Scientist: The target is 50S ribosomal protein L38e from the TACK group of archaea.

Its sequence: MIYFSWWSEMPTEIKDVDEFIEISRRARYCLVKRLKDIVKLKLRTRRMLYTLKVKPSRTDEILKKIHCEVREI

The starting antibody Fv: VH: QVQLVQSGAEVKKPGASVKVSCKGSGYTSDHAYYHWVRQAPGQRLEWIGEIFPSTGITKYNQKFKGRVTLTVDISASTAYMELSSLRSEDTAVYYCARLPVLKSRSGNYIWGQGTLVTVSS VL: DVVMTQSPLSLPVTPGEPASISCRSSQSDDDDDLRWGYNWYLQKPGQSPQLLIYGAKIRASGVPDRFSGSGSGTDFTLKISRVEAEDVGVYYCMQEDDDEDTFGQGTKVEIK

Computed backbone of the complex, before any changes:
Amino acid sequence: MIYFSWWSEMPTEIKDVDEFIEISRRARYCLVKRLKDIVKLKLRTRRMLYTLKVKPSRTDEILKKIHCEVREI
Amino acid sequence: QVQLVQSGAEVKKPGASVKVSCKGSGYTSDHAYYHWVRQAPGQRLEWIGEIFPSTGITKYNQKFKGRVTLTVDISASTAYMELSSLRSEDTAVYYCARLPVLKSRSGNYIWGQGTLVTVSS
Amino acid sequence: DVVMTQSPLSLPVTPGEPASISCRSSQSDDDDDLRWGYNWYLQKPGQSPQLLIYGAKIRASGVPDRFSGSGSGTDFTLKISRVEAEDVGVYYCMQEDDDEDTFGQGTKVEIK
């Protein structure tokens, strides 16, 4: 299944907010998935889909620092 | 009401350049790309590229590398697409599109009305 | 290079009947929640393109619930449960990756 694999590697969880913001500089977009008690932010880069899990109360301040297009899903 | 209004139709000769403008009104976010897409008569939609207003960072369809330049005038809320070394194959309707606000759902893209560029010898 | 292949390229329909359009990507997205790089557009005659579905299955704002999207791996489907006269036009699948957007060839839906 060589056609599928180069960007479909498993998501990588990032725990450091500042690292996630830095990665956003080389991401094409950031997806925001809001769940009951947590928000998942996902960055689409060439090789990886990076995920950061944050509390709803911290989400808006982090999104203001993201360096790519933010999209709610 | 958020709106994208594009510049008017253009007729160009082969070898010339064209610069299409896309002016936003009612926009409140600099966290959304301006995307550019074209459609030649009877052909599929074709993505040209995108620009992120706050950084000026661009990405281009490799077919247009070296011939397309995307820019933004943030103070005027206007994006520009310039295509140089025009060929008859570049005859198409050119569209701009973007999300209107921060935290827009991905499905809320707003499209300009399109700009017909005709390249004739 | 991503290639998006649509089937059929022409789809005559009778109002009130279902319609189905397939799209195959030369690349895949295997995210467990969403296919966020896979989209469906409708271009009605004389109009700008309109996003119908994003993330493979999420309807865009204002899109009627007769439109649904599904799929996994490389195979994606748009379904219209009951075609209406205003649904005529050309339907495009599109894949976003980290670098480019790629459209399929289009499926022309028309009333027969």
């Amino acid at each position: 299944m060589i056609y599928f694999s180069w960007w479909s590697e498993m998501p990588t969880e990032i725990k450091d907010v500042d690292e996630f913001i830095e990665i956003s500089r080389r991401a094409r977009y950031c997806l925001v998935k809001r769940l009951k008690d947590i928000v998942k932010l996902k960055l689409r880069t060439r090789r990886m889909l990076y995920t950061l899990k944050v509390k709803p109360s911290r989400t808006d301040e982090i999104l203001k620092k993201i360096h790519c297009e933010v999209r709610e899903i | 009401q958020v709106q994208l209004v594009q510049s008017g139709a253009e007729v160009k000769k082969p070898g010339a350049s064209v610069k299409v403008s896309c002016k936003g009104s009612g926009y409140t976010s600099d966290h959304a790309y301006y995307h550019w897409v074209r459609q030649a008569p009877g052909q599929r939609l074709e993505w040209i590229g995108e620009i992120f207003p706050s950084t000026g960072i661009t990405k281009y369809n490799q077919k247009f590398k070296g011939r397309v330049t995307l820019t933004v005038d943030i103070s005027a809320s206007t994006a520009y697409m310039e295509l140089s070394s025009l060929r008859s194959e570049d005859t198409a309707v050119y569209y701009c599109a973007r999300l209107p606000v921060l935290k827009s759902r991905s499905g809320n893209y707003i499209w300009g009305q399109g700009t017909l560029v005709t390249v004739s010898s | 290079d991503v290639v998006m292949t649509q089937s059929p390229l022409s789809l005559p329909v009778t109002p009130g009947e279902p319609a189905s359009i397939s799209c195959r990507s030369s690349q895949s997205d295997d995210d467990d929640d969403l296919r966020w790089g896979y989209n469906w557009y409708l271009q009605k005659p004389g109009q700008s393109p309109q996003l119908l579905i994003y993330g493979a299955k999420i309807r865009a704002s204002g899109v009627p619930d007769r439109f649904s999207g599904s799929g996994s791996g490389t195979d994606f489907t748009l379904k219209i449960s009951r075609v209406e006269a205003e649904d005529v036009g050309v339907y495009y699948c599109m894949q976003e990756d980290d670098d480019e957007d790629t459209f399929g060839q289009g499926t022309k839906v028309e009333i027969k």

Where is the site?

Colleague: It spans target strand residues, including Arg28, Leu31, Arg71 and Glu72, loop residues such as Arg46 and Ile66 to Glu69, and helical Asp60 and Lys64. Numbering runs sequentially along each chain. Every structure and effect on binding here is computed, not measured.

Scientist: Call the best design so far the reference. What does VL Asp33 to Trp do in the first round?

Colleague: Predicted binding is weaker, so the reference stays. The aspartate only grazes target Lys33 and Lys42, and the variant has no reliable pose to explain the loss.

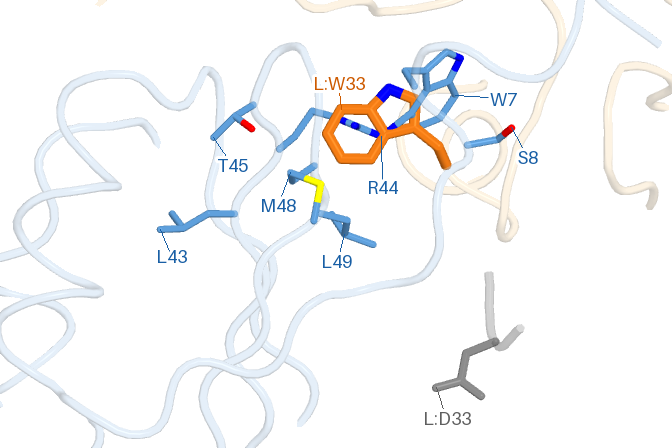
VL Asp33 to Trp, overlaid on the reference pose near target Trp7, Arg44 and Leu49, with the old side chain gray, the new orange and target residues blue. Throughout, dashed lines are the polar contacts of just the one model drawn; the text counts only contacts that most of the models share.

Scientist: And VH Ser106 to Ala, in CDR-H3?

Colleague: The modelled interaction gets stronger, making this the reference. Both residues rest against target Arg71 and share a backbone hydrogen bond with Glu72. Elsewhere, VL Asp31 loses its contacts with target Lys42 and Leu49. The contacts don't explain the gain, though a methyl may suit the arginine's hydrocarbon stem.

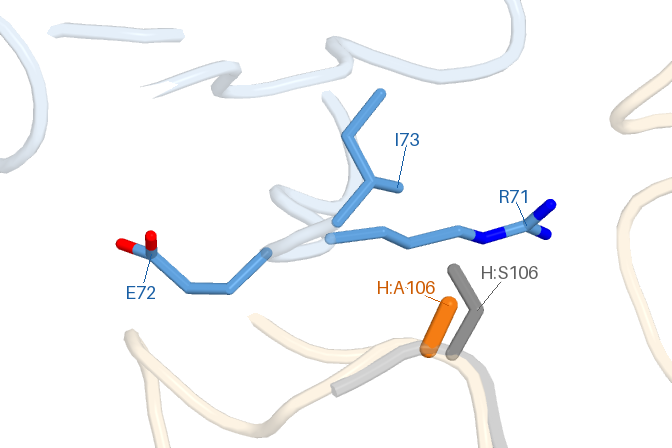
VH Ser106 to Ala beside target Arg71, Glu72 and Ile73.

Scientist: What about VH His31 to Lys, VH Ser54 to Tyr and VL Asp97 to Asn together?

Colleague: Predicted affinity is higher, and all three carry forward. Where histidine only brushes the target, VH Lys31 hydrogen-bonds to the backbone of Lys64 and Ile66. VH Tyr54 packs against and hydrogen-bonds to target His67, whereas serine has no stable contact. VL Asn97 gives up a backbone hydrogen bond to target Arg28, while VL Glu96 gains a salt bridge to that arginine and VH Lys103 loses one to target Asp60. The longer VH side chains plausibly help by reaching new partners, but no mutation can be credited alone.

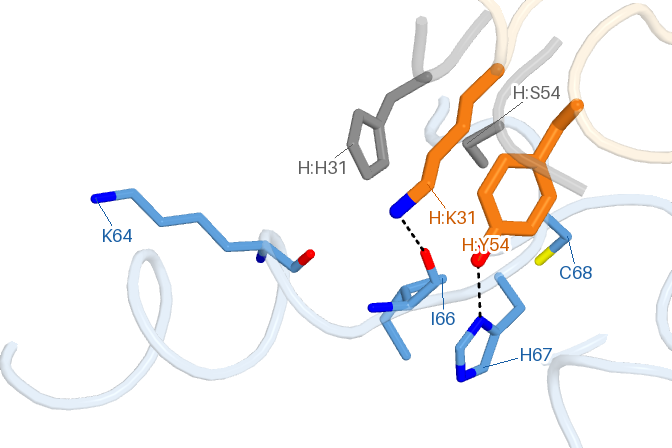
VH His31 to Lys and Ser54 to Tyr near target Lys64, Ile66 and His67.

Scientist: How do VH Phe52 to Tyr, VH Leu99 to Ile and VL Asp33 to Leu fare?

Colleague: They are strongly disfavored by the calculation and dropped. In the reference, VH Phe52 lies against target Cys68 and Glu69, VH Leu99 against Glu69 and Arg71, and VL Asp33 against Leu49. An added hydroxyl or altered branching might disturb that fit, but the variant cannot be placed reliably.

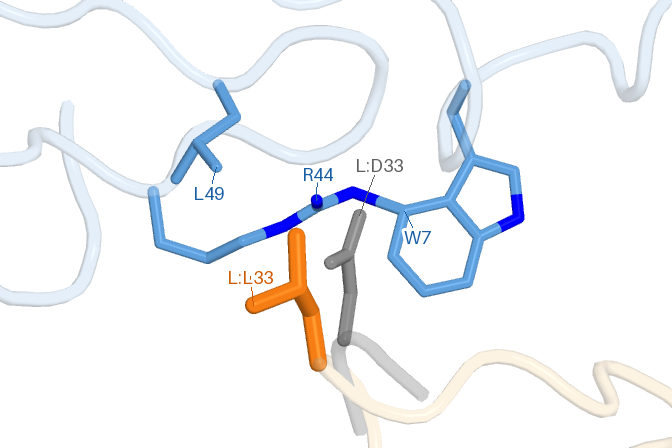
VL Asp33 to Leu near target Trp7, Arg44 and Leu49.

Scientist: And VH Tyr33 to Thr, VH Tyr109 to His and VL Gly37 to Leu?

Colleague: Predicted binding is much weaker, with no dependable pose, so the reference holds. VH Tyr33 packs against target Arg28 and Glu69 and hydrogen-bonds to both, while the other two positions make little contact. Threonine probably cannot replace the ring's reach, though that effect isn't isolated.

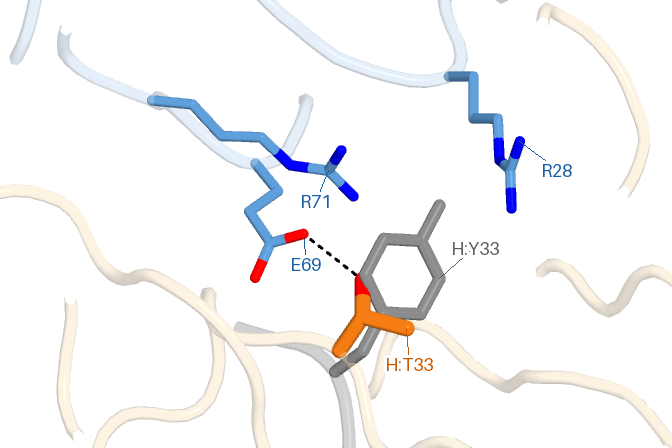
VH Tyr33 to Thr beside target Arg28, Glu69 and Arg71.

Scientist: What does VL Asn97 to Ile do, in CDR-L3?

Colleague: It is predicted to be deleterious and isn't kept. Asparagine skims target Arg28, while isoleucine makes no lasting contact. The pose shifts and VL Asp98 stops packing against target Arg46, so this loop may prefer a polar residue here.

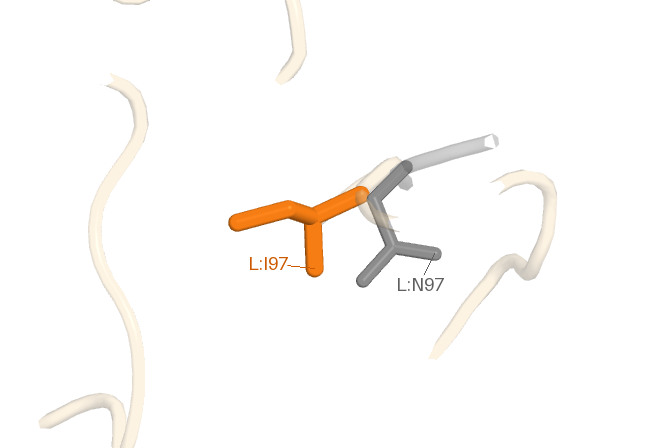
VL Asn97 to Ile, with the earlier binder overlaid on the new pose and no target residue close enough to draw.

Scientist: And VH Tyr54 to Gln?

Colleague: Predicted affinity is far lower, so tyrosine stays. Glutamine hardly reaches target His67, losing both the packing and the hydrogen bond, and the pose moves. That suggests the aromatic ring matters against histidine and polarity alone is insufficient.

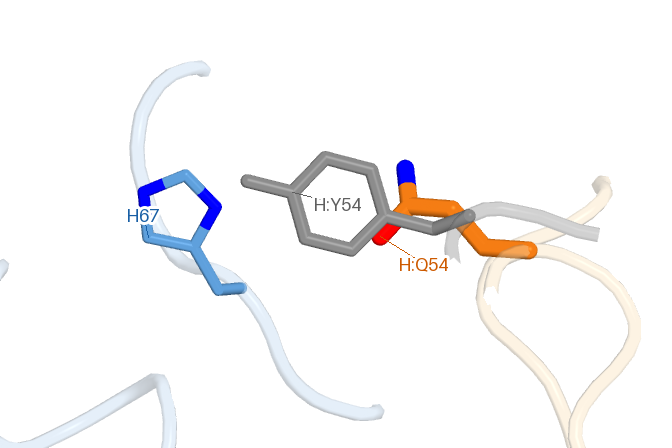
VH Tyr54 to Gln beside target His67.

Scientist: What about VH Tyr54 to Asn, VL Asp29 to Ser and VL Glu96 to Arg?

Colleague: The modelled interaction gets much weaker, and the set is discarded. No trustworthy pose emerges. VL Asp29 has no stable contact to lose, but VL Glu96 forms salt bridges with target Arg28 and Arg71, which would likely repel an arginine. Removing the ring from target His67 may add to the cost.

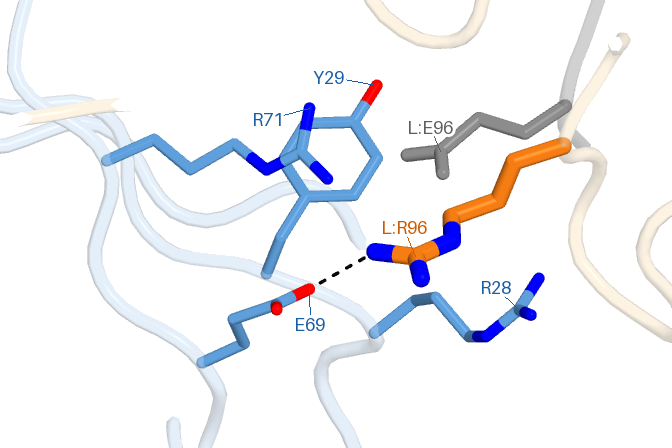
VL Glu96 to Arg near target Arg28, Tyr29, Glu69 and Arg71.

Scientist: Suppose the round combines VH Tyr109 to Trp, VL Glu96 to Lys and VL Asp98 to Asn?

Colleague: The calculation strongly disfavors it, leaving the reference unchanged. Besides enlarging a marginal VH contact, it reverses the charge facing target Arg28 and Arg71 and neutralizes the aspartate paired with target Arg46. Lost charge complementarity is a reasonable guess, without a reliable pose to check.

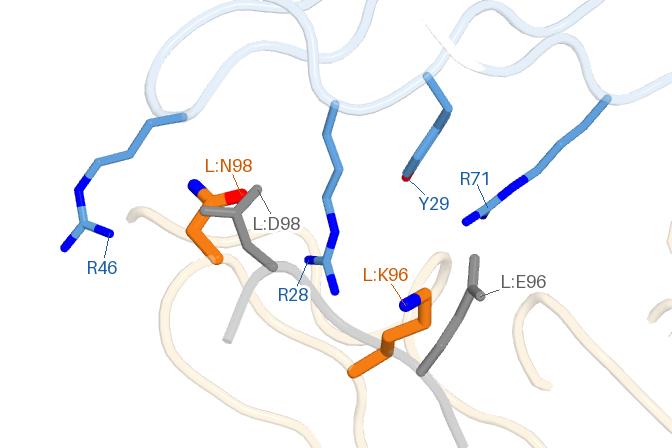
VL Glu96 to Lys and Asp98 to Asn near target Arg28, Arg46 and Arg71.

Scientist: And VH Tyr33 to Thr and Tyr109 to His, now with VL Asn97 to Asp?

Colleague: Predicted binding is again far weaker, and nothing is kept. The pose is uncertain. Since VL Gly37 is intact this time, suspicion falls on the shared VH pair, especially the loss of Tyr33's packing against target Arg28 and Glu69.

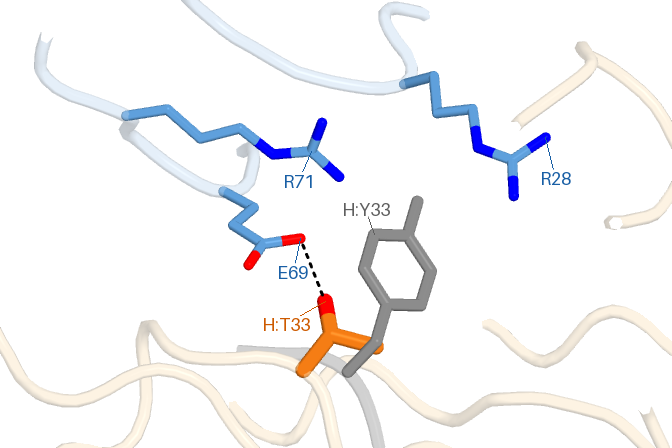
VH Tyr33 to Thr with target Arg28, Glu69 and Arg71.

Scientist: How about Tyr33 to Phe, Glu50 to Asp and Arg105 to Gly, all in VH?

Colleague: Together they are predicted to be highly deleterious, so the reference stands. VH Phe33 keeps the packing but lacks the hydroxyl that bonds to target Arg28's backbone. VH Asp50 retains the salt bridge to that arginine, though VL Glu96 loses its own, and VH Gly105 gives up packing against target Glu72. Any of these losses could contribute.

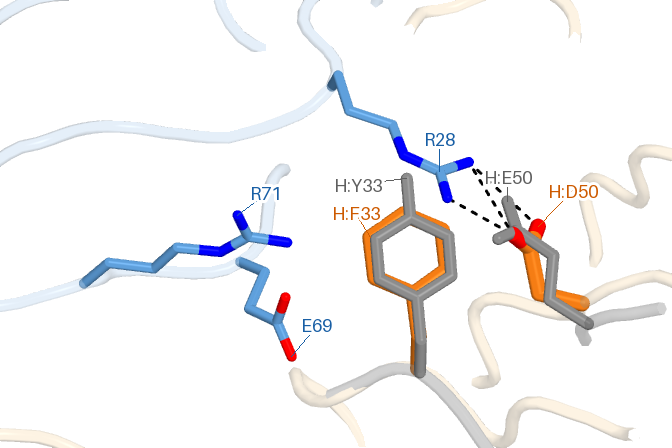
VH Tyr33 to Phe and Glu50 to Asp near target Arg28, Glu69 and Arg71.

Scientist: What does VH Val101 to Ser do?

Colleague: It is favored by the calculation and joins the reference. Neither residue contacts the target consistently, but nearby VH Lys103 regains its salt bridge with target Asp60. The effect may be indirect, through the shape of CDR-H3.

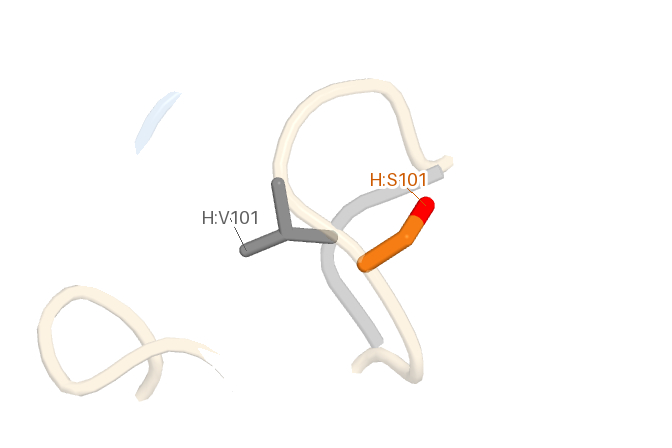
VH Val101 to Ser, with no target residue close enough to draw.

Scientist: And VL Ser28 to Ala?

Colleague: That is predicted to be about neutral, so serine remains. Neither side chain engages the target from this CDR-L1 position.

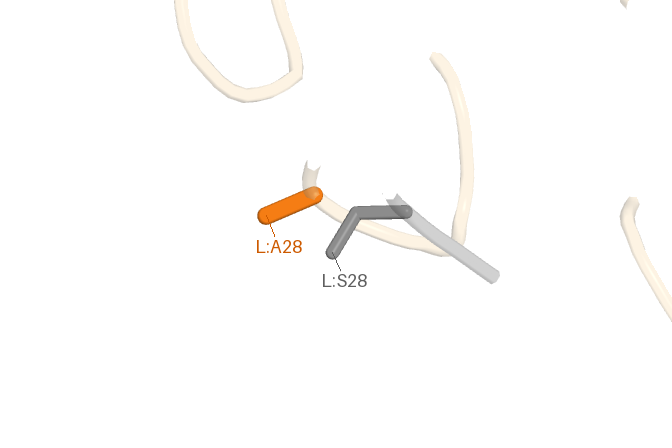
VL Ser28 to Ala, with no target residue within drawing range.

Scientist: What about VH Ala106 to Val?

Colleague: Predicted affinity is much lower, and alanine stays. Valine preserves the contacts with target Arg71 and Glu72, but VH Tyr54 loses its hydrogen bond to target His67, even as VL Asp101 gains a salt bridge to target Arg28. Perhaps the branched side chain is too bulky and nudges the interface.

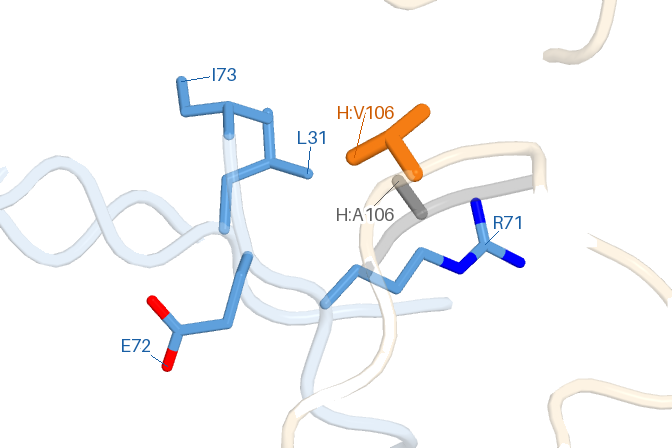
VH Ala106 to Val near target Leu31, Arg71, Glu72 and Ile73.

Scientist: And Lys31 to Val, Phe52 to Ile and Leu99 to Phe, all in VH?

Colleague: The modelled interaction gets far weaker, so none carries forward. Valine's side chain cannot hydrogen-bond to target Lys64 and Ile66, and the other mutations reshape the surfaces meeting target Cys68, Glu69 and Arg71. With three changes and no credible pose, the cause stays open.

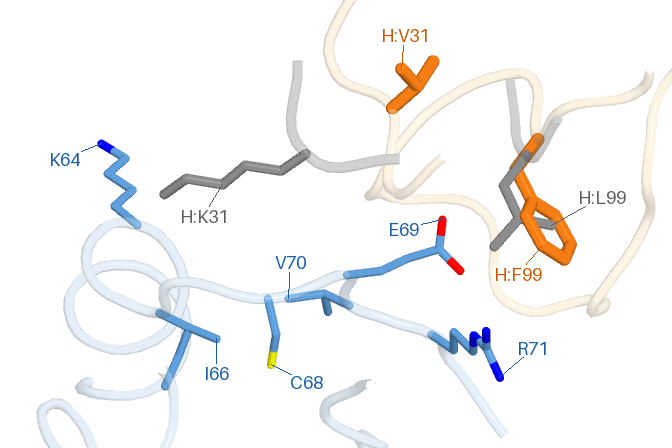
VH Lys31 to Val and Leu99 to Phe, overlaid on the reference pose near target Lys64, Ile66, Glu69 and Arg71.

Scientist: What does VH Lys31 to Leu do alone?

Colleague: Predicted binding is much weaker, so lysine stays. Leucine loses both hydrogen bonds and merely grazes target Ile66 to Val70. New salt bridges from VL Asp29 and Asp101 to target Arg44 and Arg28, respectively, don't compensate. The backbone carbonyls around target Lys64 and Ile66 seem to need a long hydrogen-bond donor.

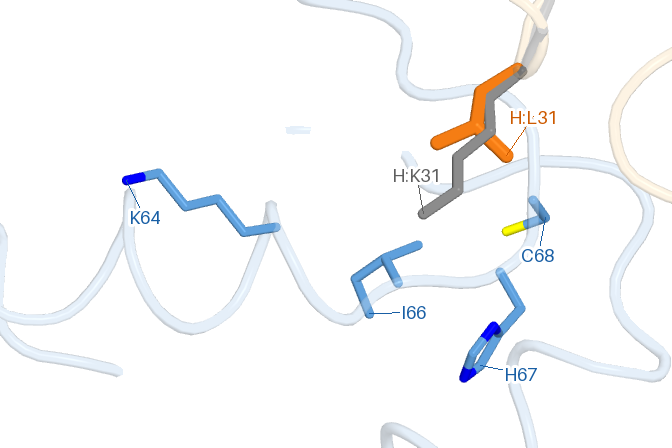
VH Lys31 to Leu beside target Lys64, Ile66, His67 and Cys68.

Scientist: Which design comes out best?

Colleague: The one carrying VH Lys31, Tyr54, Ser101 and Ala106 with VL Asn97. Its predicted binding is far stronger than the starting design's, and its interface is modelled with confidence.

Its sequences: VH: QVQLVQSGAEVKKPGASVKVSCKGSGYTSDKAYYHWVRQAPGQRLEWIGEIFPYTGITKYNQKFKGRVTLTVDISASTAYMELSSLRSEDTAVYYCARLPSLKSRAGNYIWGQGTLVTVSS VL: DVVMTQSPLSLPVTPGEPASISCRSSQSDDDDDLRWGYNWYLQKPGQSPQLLIYGAKIRASGVPDRFSGSGSGTDFTLKISRVEAEDVGVYYCMQENDDEDTFGQGTKVEIK

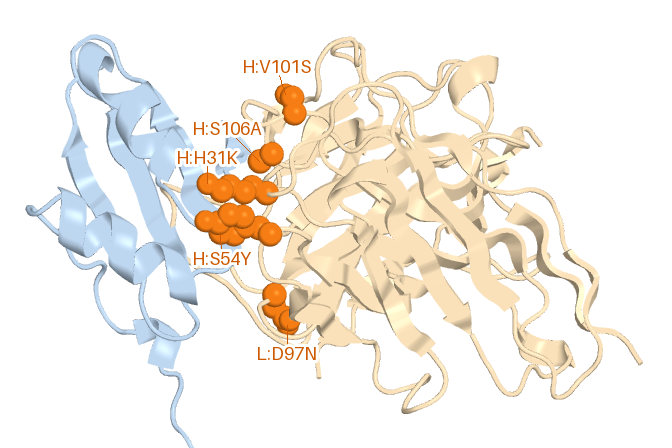
The final complex, with the target pale blue, the binder pale orange and side chains that differ from the start as orange spheres.

Scientist: So what does this target want from a binder?

Colleague: The predictions favor acidic partners for its arginines: VH Glu50 at target Arg28, VL Glu96 at Arg28 and Arg71, and VL Asp98 and Asp99 at Arg46. They also favor keeping VH Tyr33, Phe52 and Leu99 packed around target Glu69, though support for both patterns comes from contacts and combined mutations.

Single mutations point more directly to a long donor like lysine at VH 31, a hydrogen-bonding aromatic at VH 54, serine over valine at VH 101, and a small alanine at VH 106, where CDR-H3 pairs with the backbone of target Glu72. The calculation argues against hydrophobic replacements at VH 31 or VL 97, extra bulk at VH 106 or VL 33, and probably positive charge at VL 96.